Nanobody design against a YlbF family regulator

The target was a YlbF family regulator from Eubacteriales.

Target sequence: MSALDKAFEMCIELGKIVAQTEEYKRFKESEYKLLHDEEARSLIENLQVLQMENQKKKLAGLEPTKEEEDKLKDMEKLALQNPLVKVSHYSNTKFHELMKTISSKIKEGITSCEK

Starting nanobody (the binder), numbered sequentially along the chain: QVQLVESGGGSVQAGGSLRLSCAASGNISSFNAVGWFRQAPGKEREGVAALNTEYGFTYYADSVKGRFTVSLDNAKNTVYLQMNSLKPEDTALYYCAASTWYLLLGRPRPLFYSYWGQGTQVTVSA

Co-folded model of the target and the binder:
């Protein structure tokens, strides 16, 4: 078995361990809760409609009015105040930070061999 | 203020190929996830292919694995979807989408994407 084959196998095992972390579990749990909460879904879906309408205007060579821009900003603020939206965003951020730390540890291993 | 504009849709016979492009007006590398969704008549919008911009993790729906390839060209601010061996069930309106915060690891959900294109129609004849 080559060193490269061994490295790939170790990466798969690392992934299995990552799937057992609280960061991963909270990330997946928050995703599930957000997807199954009608109030949170409605807020985000309404936001998406406003975003698409403004995009259509811009593609037609127009700019959204100040009222349209303010409505979008207000809807963004309202969606971000929803507890499940907040938790999902936070959990995504924490899991992303974990993945960055893993990348940093791999780099540390590589550079430890340069002495 | 990012705009996403899809192109490359059209009509094709079963077995044919199409390449969809999604041009971004802003810096597409600022997104954590970019990808393609589709919606067939009477169905909900579903994730087809997507990628994580930092780590290159990709997702493909089981129905398109081996036939579709998603790719990103940061220099051109463009996401591509190469669609080969097209089937009638691939007929749908295809949307490009992006998220600034969602870390793509598994199946992309429309709910997590804040930036959407208008869609481009793909029609596959038997």
């Amino acid at each position: 078995m080559s060193a490269l084959d061994k490295a790939f196998e170790m990466c798969i095992e690392l992934g299995k361990i990552v799937a057992q972390t609280e960061e991963y579990k909270r990330f997946k749990e928050s995703e599930y809760k957000l997807l199954h909460d009608e109030e949170a879904r409605s807020l985000i879906e309404n936001l998406q409609v406003l975003q698409m309408e403004n995009q259509k205007k811009k593609l037609a060579g127009l700019e959204p009015t100040k009222e349209e821009e303010d409505k979008l900003k207000d809807m963004e603020k309202l969606a971000l105040q929803n507890p499940l939206v907040k938790v999902s965003h936070y959990s995504n951020t924490k899991f992303h930070e974990l993945m960055k730390t893993i990348s940093s540890k791999i780099k540390e291993g590589i550079t430890s061999c340069e002495k | 203020q990012v705009q996403l504009v899809e192109s490359g849709g059209g009509s094709v016979q079963a077995g044919g190929s199409l390449r969809l492009s999604c041009a971004a007006s802003g810096n597409i590398s600022s997104f954590n996830a970019v990808g393609w969704f589709r919606q067939a008549p009477g169905k909900e919008r579903e994730g087809v292919a997507a990628l994580n911009t930092e780590y290159g993790f990709t997702y493909y729906a089981d129905s398109v694995k081996g036939r579709f390839t998603v790719s990103l060209d940061n220099a051109k601010n463009t996401v591509y979807l190469q669609m080969n061996s097209l089937k009638p069930e691939d007929t749908a309106l295809y949307y490009c989408a992006a998220s600034t915060w969602y870390l793509l690891l598994g199946r992309p959900r429309p709910l997590f994407y804040s930036y959407w294109g208008q869609g481009t129609q793909v029609t596959v004849s038997a």

All structures and effects on binding described here were computed, not measured.

Trial 1 made F57Y/W101D in the starting nanobody, and predicted affinity was far lower. In CDR2, the binder's Phe57 had rested on the target's Met99, while Trp101 in CDR3 had covered the target's Ser88, His89 and Asn92. The variant could not be placed reliably on the target. Trading a broad indole ring for a small, charged carboxylate was plausibly costly, but the two substitutions were not separated. The starting design remained the template, meaning the best design so far and the basis of the next trial.

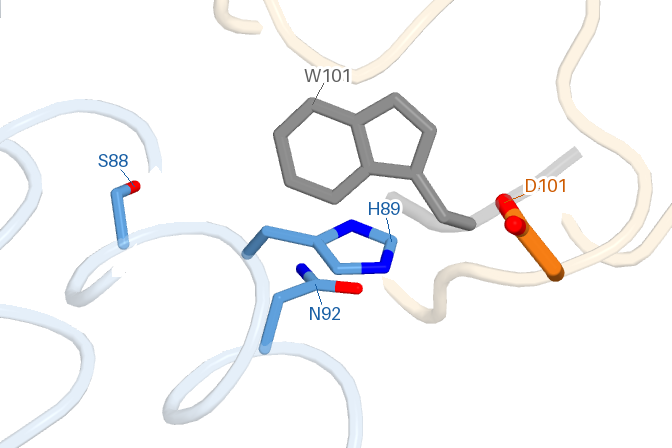
W101D beside target Ser88, His89 and Asn92, with the old side chain in gray, the new one in orange and target residues in blue. Each close-up shows one of several predicted models, with close polar atoms joined by dashes; some don't hold up in repeat predictions, and the text doesn't count them.

Trial 2, L111I, lowered predicted affinity. Leu111 in CDR3 had lain against the target's Leu35, Arg41, Ile44 and Glu45. Isoleucine kept Leu35 and Ile44 and added Leu34, but lost Arg41 and Glu45, and the binder's Phe112 came away from Leu35. Since the two isomers are similarly hydrophobic, the site probably distinguished them by shape, with isoleucine branching closer to the backbone.

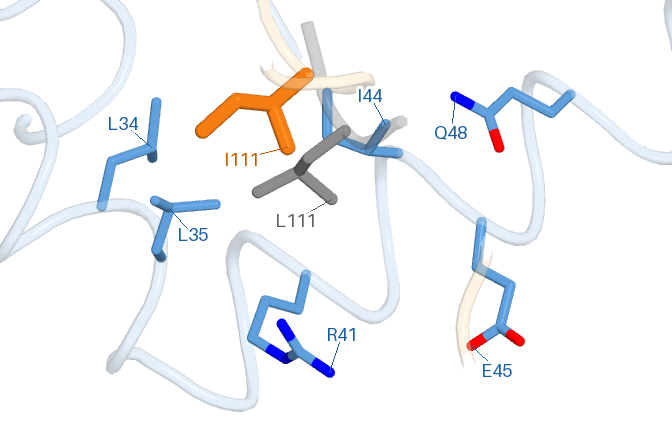
L111I among target Leu34, Leu35, Arg41, Ile44 and Glu45.

With Y55F in trial 3, the modelled interface improved. Tyr55 in CDR2 had contacted the target's His96 and Met99 and formed a hydrogen bond to the backbone of Lys100. Phenylalanine gave up that bond but packed against all three residues, and the binder's Glu54 also reached Lys100. A partly buried hydroxyl must repay the cost of shedding water, and this one may not have done so. Y55F entered the template.

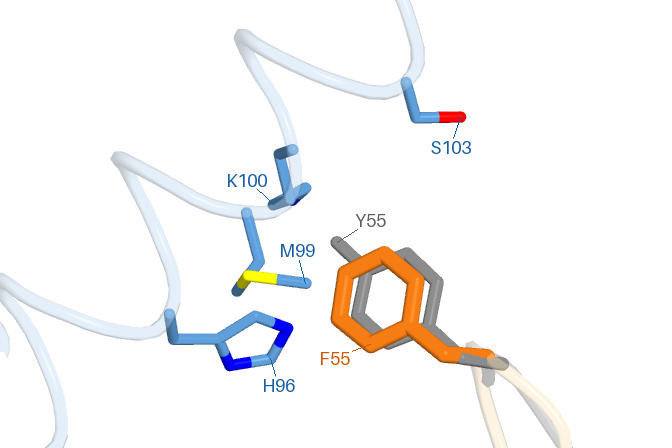
Y55F with target His96, Met99, Lys100 and Ser103.

Trial 4 introduced F112Y, and the modelled interface deteriorated. Phe112 in CDR3 had sat against the target's Glu31, Leu34 and Leu35. Tyrosine hydrogen-bonded to Glu31 but left both leucines. Contacts also shifted elsewhere, with the binder's Glu54 and Phe55 losing the target's Lys100. The new polar bond apparently did not make up for the lost hydrophobic packing.

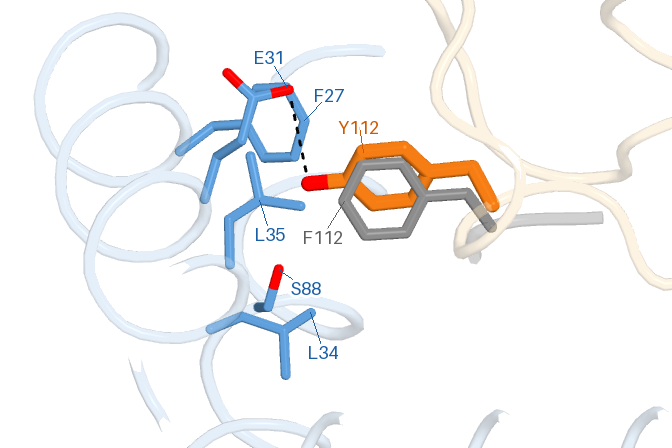
F112Y near target Glu31, Leu34 and Leu35.

Predicted affinity was lower for Y102V in trial 5. Tyr102 in CDR3 had made a hydrogen bond to the target's Glu31, whereas valine only grazed the target's Asn92. The neighboring binder residue, Leu103, also lost the target's His96. Valine has neither the reach nor the hydroxyl of tyrosine, and either could have mattered.

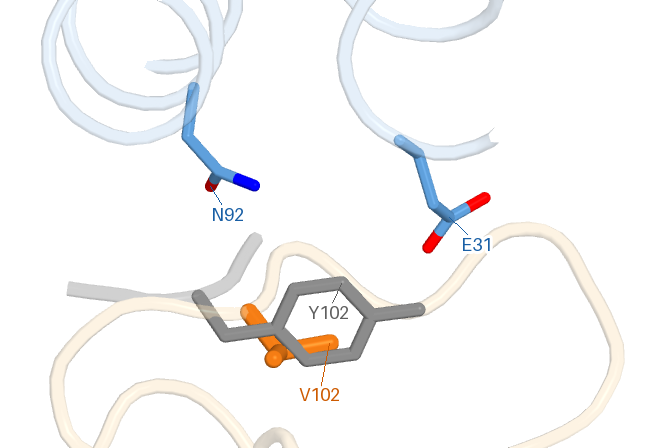
Y102V with target Glu31 and Asn92.

Trial 6 combined F57L/F112M, and the modelled interface deteriorated sharply. Leucine at binder position 57 found no lasting partner where phenylalanine had met the target's Met99. Methionine at 112 retained the target's Leu34 and Leu35 but not Glu31. The binder's Phe55 also lost the target's His96 and Lys100. Flat, rigid rings may have supported the two loops better than aliphatic chains, though neither substitution was tested alone.

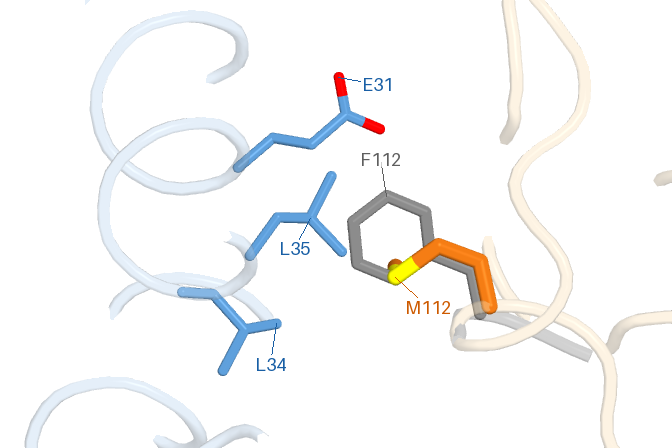
F112M beside target Glu31, Leu34 and Leu35.

In trial 7, L105F/L111Q gave much lower predicted affinity. Leu105 in CDR3 had nestled among the target's aromatic Tyr24, Phe27 and Phe95, and the binder's Leu111 had occupied the patch around the target's Leu35 and Ile44. No dependable model of the new complex emerged. A ring might have crowded the first site, or a polar amide might have suited the second poorly.

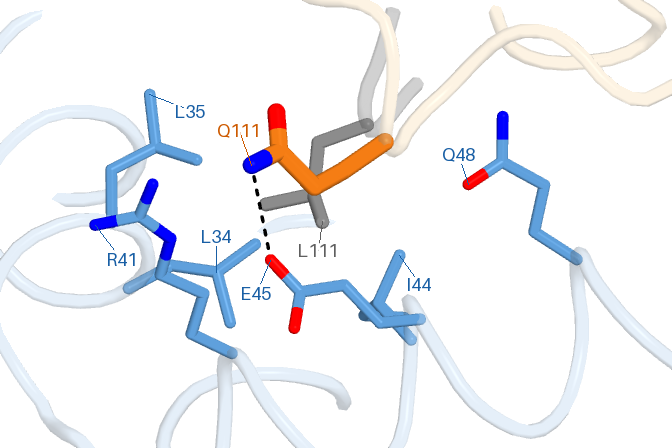
L111Q with target Leu35, Arg41, Ile44, Glu45 and Qln48's neighbors Leu34 and Gln48.

Trial 8 tested L111H alone, and predicted affinity was again far lower. Besides its side-chain packing, the binder's Leu111 had made a backbone hydrogen bond to the target's Gln48. The histidine variant had no well-defined binding position, so its contacts could not be read. A polar, planar imidazole was probably a poor match for the target's Leu35 and Ile44 and the carbon stretches of Arg41 and Glu45.

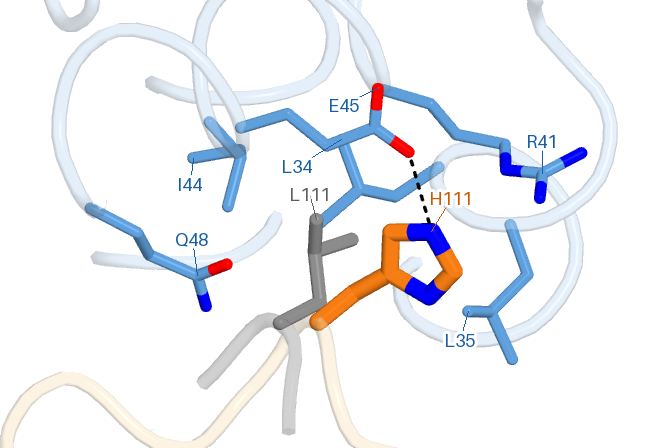
L111H among target Leu35, Arg41, Ile44, Glu45 and Gln48.

The modelled interface deteriorated with L105S in trial 9. Serine held none of leucine's contacts with the target's Tyr24, Phe27 and Phe95, and the backbone hydrogen bond to the target's Asn92 passed from the binder's Leu103 to Tyr102. A small polar side chain likely left the aromatic cluster uncovered and let the loop slip.

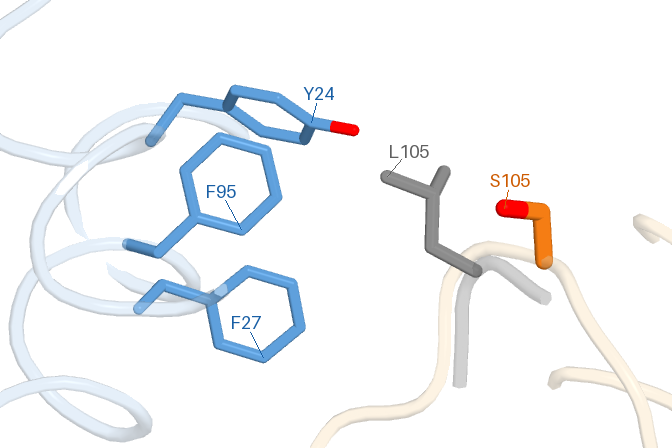
L105S facing target Tyr24, Phe27 and Phe95.

Trial 10 made Y113V/S114T in CDR3, and predicted affinity was higher. Val113 kept the backbone hydrogen bond that tyrosine had made to the target's Gln48. Ser114 had brushed the target's Gln51 and Gln55, and threonine brushed only Gln51. Nearby, contact with the target's Leu34 passed from the binder's Phe112 to Leu111, which lost its own backbone bond to Gln48. These contacts did not explain the gain. Both substitutions joined Y55F in the template.

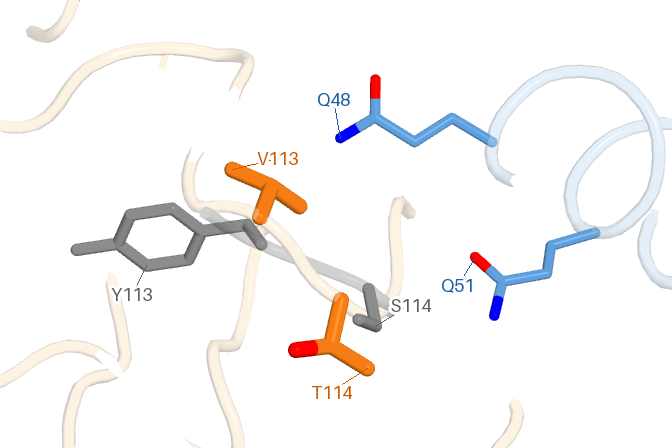
Y113V/S114T with target Gln48 and Gln51.

For F55Y/Y102V in trial 11, predicted affinity was far lower. In the template, the binder's Phe55 had lain on the target's His96, Met99 and Lys100, and its Tyr102 on the target's Phe27. The variant's placement was too uncertain to assign contacts. It reversed the favorable substitution of trial 3 and repeated the unfavorable one of trial 5, so both probably contributed.

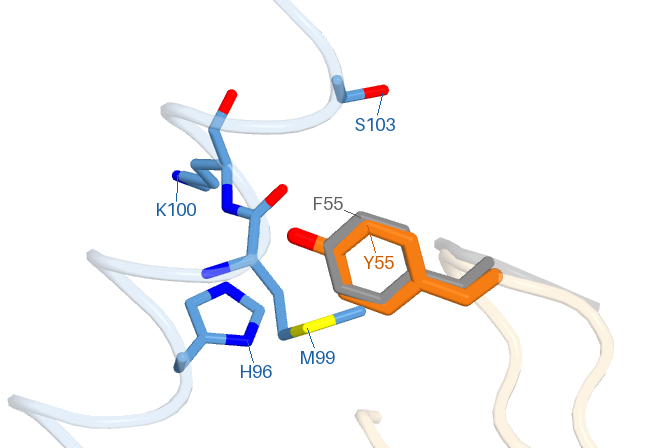
F55Y near target His96, Met99, Lys100 and Ser103.

Trial 12 paired E54Q/L111Y, and the modelled interface deteriorated greatly. Glu54 in CDR2 had hydrogen-bonded to the target's His96 and touched Lys100, while glutamine merely leaned on His96. Tyrosine at binder position 111 kept most of leucine's partners and added a hydrogen bond to the target's Glu45, but lost Leu34. The cause could have been the loss of a negative charge beside a lysine, the extra bulk at 111, or both.

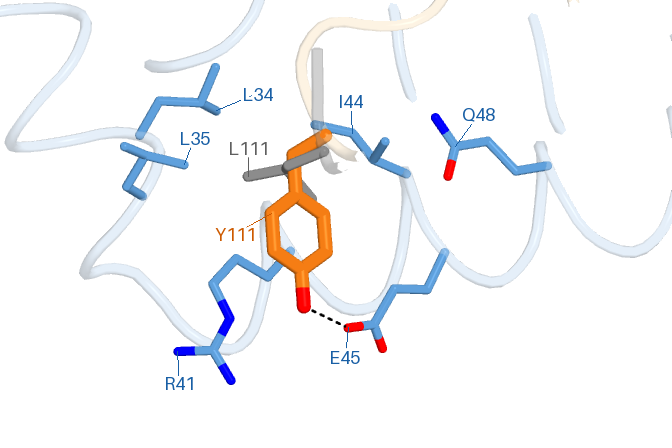
L111Y with target Leu34, Leu35, Arg41, Ile44 and Glu45.

F112T, in trial 13, left predicted affinity much lower. The binder's Phe112 had spanned the target's Glu31 and Leu35, and the threonine variant yielded no trustworthy arrangement of the complex. Threonine was presumably too short and polar to cover that surface. Together with the tyrosine result, this suggested a preference for a large, nonpolar side chain.

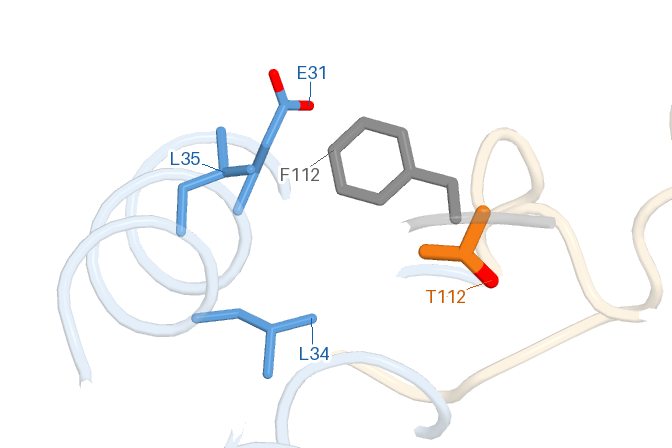
F112T laid onto the template's pose, with target Glu31, Leu34 and Leu35.

Trial 14 made W101Y/L103A in CDR3 and gave lower predicted affinity. Where Trp101 had covered the target's Leu34, Ser88, His89 and Asn92, tyrosine only skimmed the last two. Leu103 had contacted the target's Phe95 and His96 and made a backbone hydrogen bond to Asn92, but alanine had no stable contact. Both side chains shrank, so lost surface coverage was a likely cause, although the share of each was unknown.

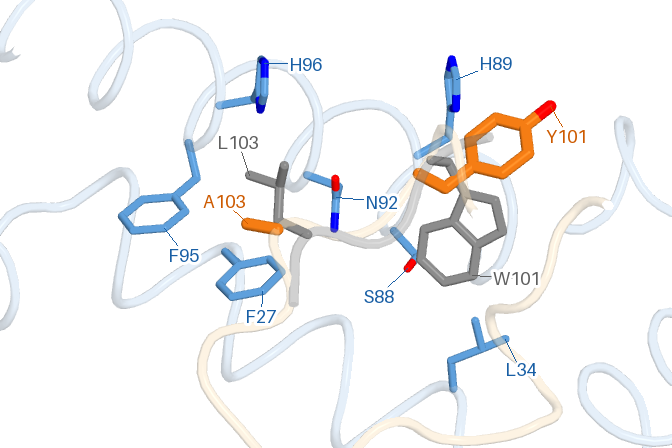
W101Y/L103A near target Leu34, Ser88, His89, Asn92, Phe95 and His96.

With P110S in trial 15, predicted affinity was essentially unchanged. Proline and serine at this CDR3 position both made a backbone hydrogen bond to the target's Gln48, suggesting that the main chain mattered more than the side chain. The binder's Tyr102 gained a hydrogen bond to the target's Glu31 without evident benefit, and the template kept proline.

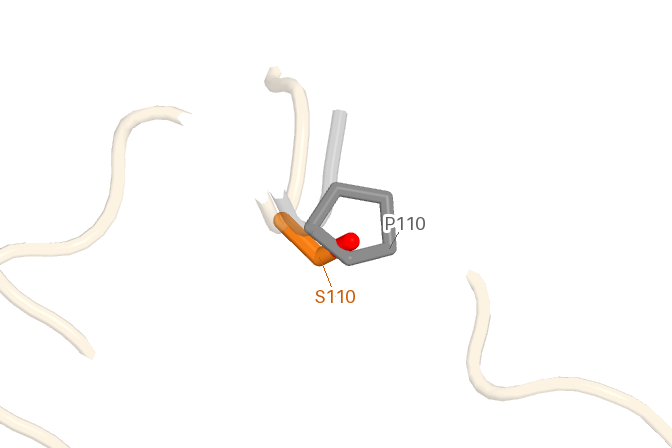
P110S, with no target residue close enough to be drawn.

Trial 16 introduced L103F, and the modelled interface improved. Phenylalanine preserved leucine's backbone hydrogen bond to the target's Asn92 and its contacts with Phe95 and His96, and extended to Phe27 and Met99. The binder's Phe55 lost His96, but the larger ring seemingly more than compensated by filling out an aromatic, hydrophobic patch. The substitution was kept.

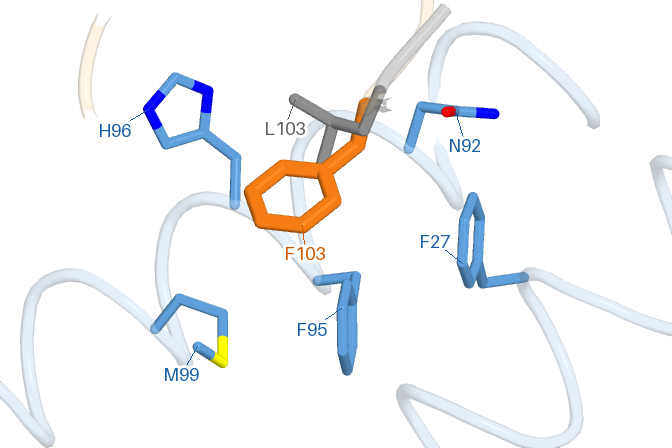
L103F among target Phe27, Asn92, Phe95, His96 and Met99.

The best design overall carried Y55F/L103F/Y113V/S114T, and its predicted affinity was far higher than that of the starting nanobody.

Final sequence: QVQLVESGGGSVQAGGSLRLSCAASGNISSFNAVGWFRQAPGKEREGVAALNTEFGFTYYADSVKGRFTVSLDNAKNTVYLQMNSLKPEDTALYYCAASTWYFLLGRPRPLFVTYWGQGTQVTVSA

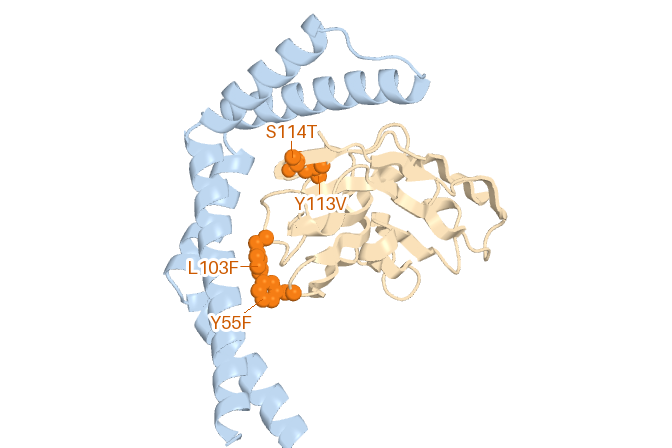
The whole final complex, with the target in pale blue, the binder in pale orange and side chains that differ from the start as orange spheres.

The predictions favored a binder that covered two largely hydrophobic areas of the target. Around the target's Phe27, Phe95, His96 and Met99, they preferred phenylalanine at binder positions 55 and 103 and leucine at 105. Around the target's Leu34, Leu35 and Ile44, they preferred leucine at 111, where even isoleucine fell short, and phenylalanine at 112. The binder's Phe57, on the target's Met99, and its Trp101, on the target's Ser88, His89 and Asn92, also appeared worth keeping, although they were changed only alongside other positions.

The favored model also had hydrogen bonds from the binder's Glu54 and Tyr102 to the target's His96 and Glu31, respectively, and from the CDR3 backbone to the target's Gln48, Gln51 and Asn92. Positions working mainly through the backbone had more latitude: 110 accepted serine, and 113 and 114 did better as a valine and threonine pair. The predictions argued against shrinking the hydrophobic anchors, making them polar, or giving up their packing for an extra hydrogen bond.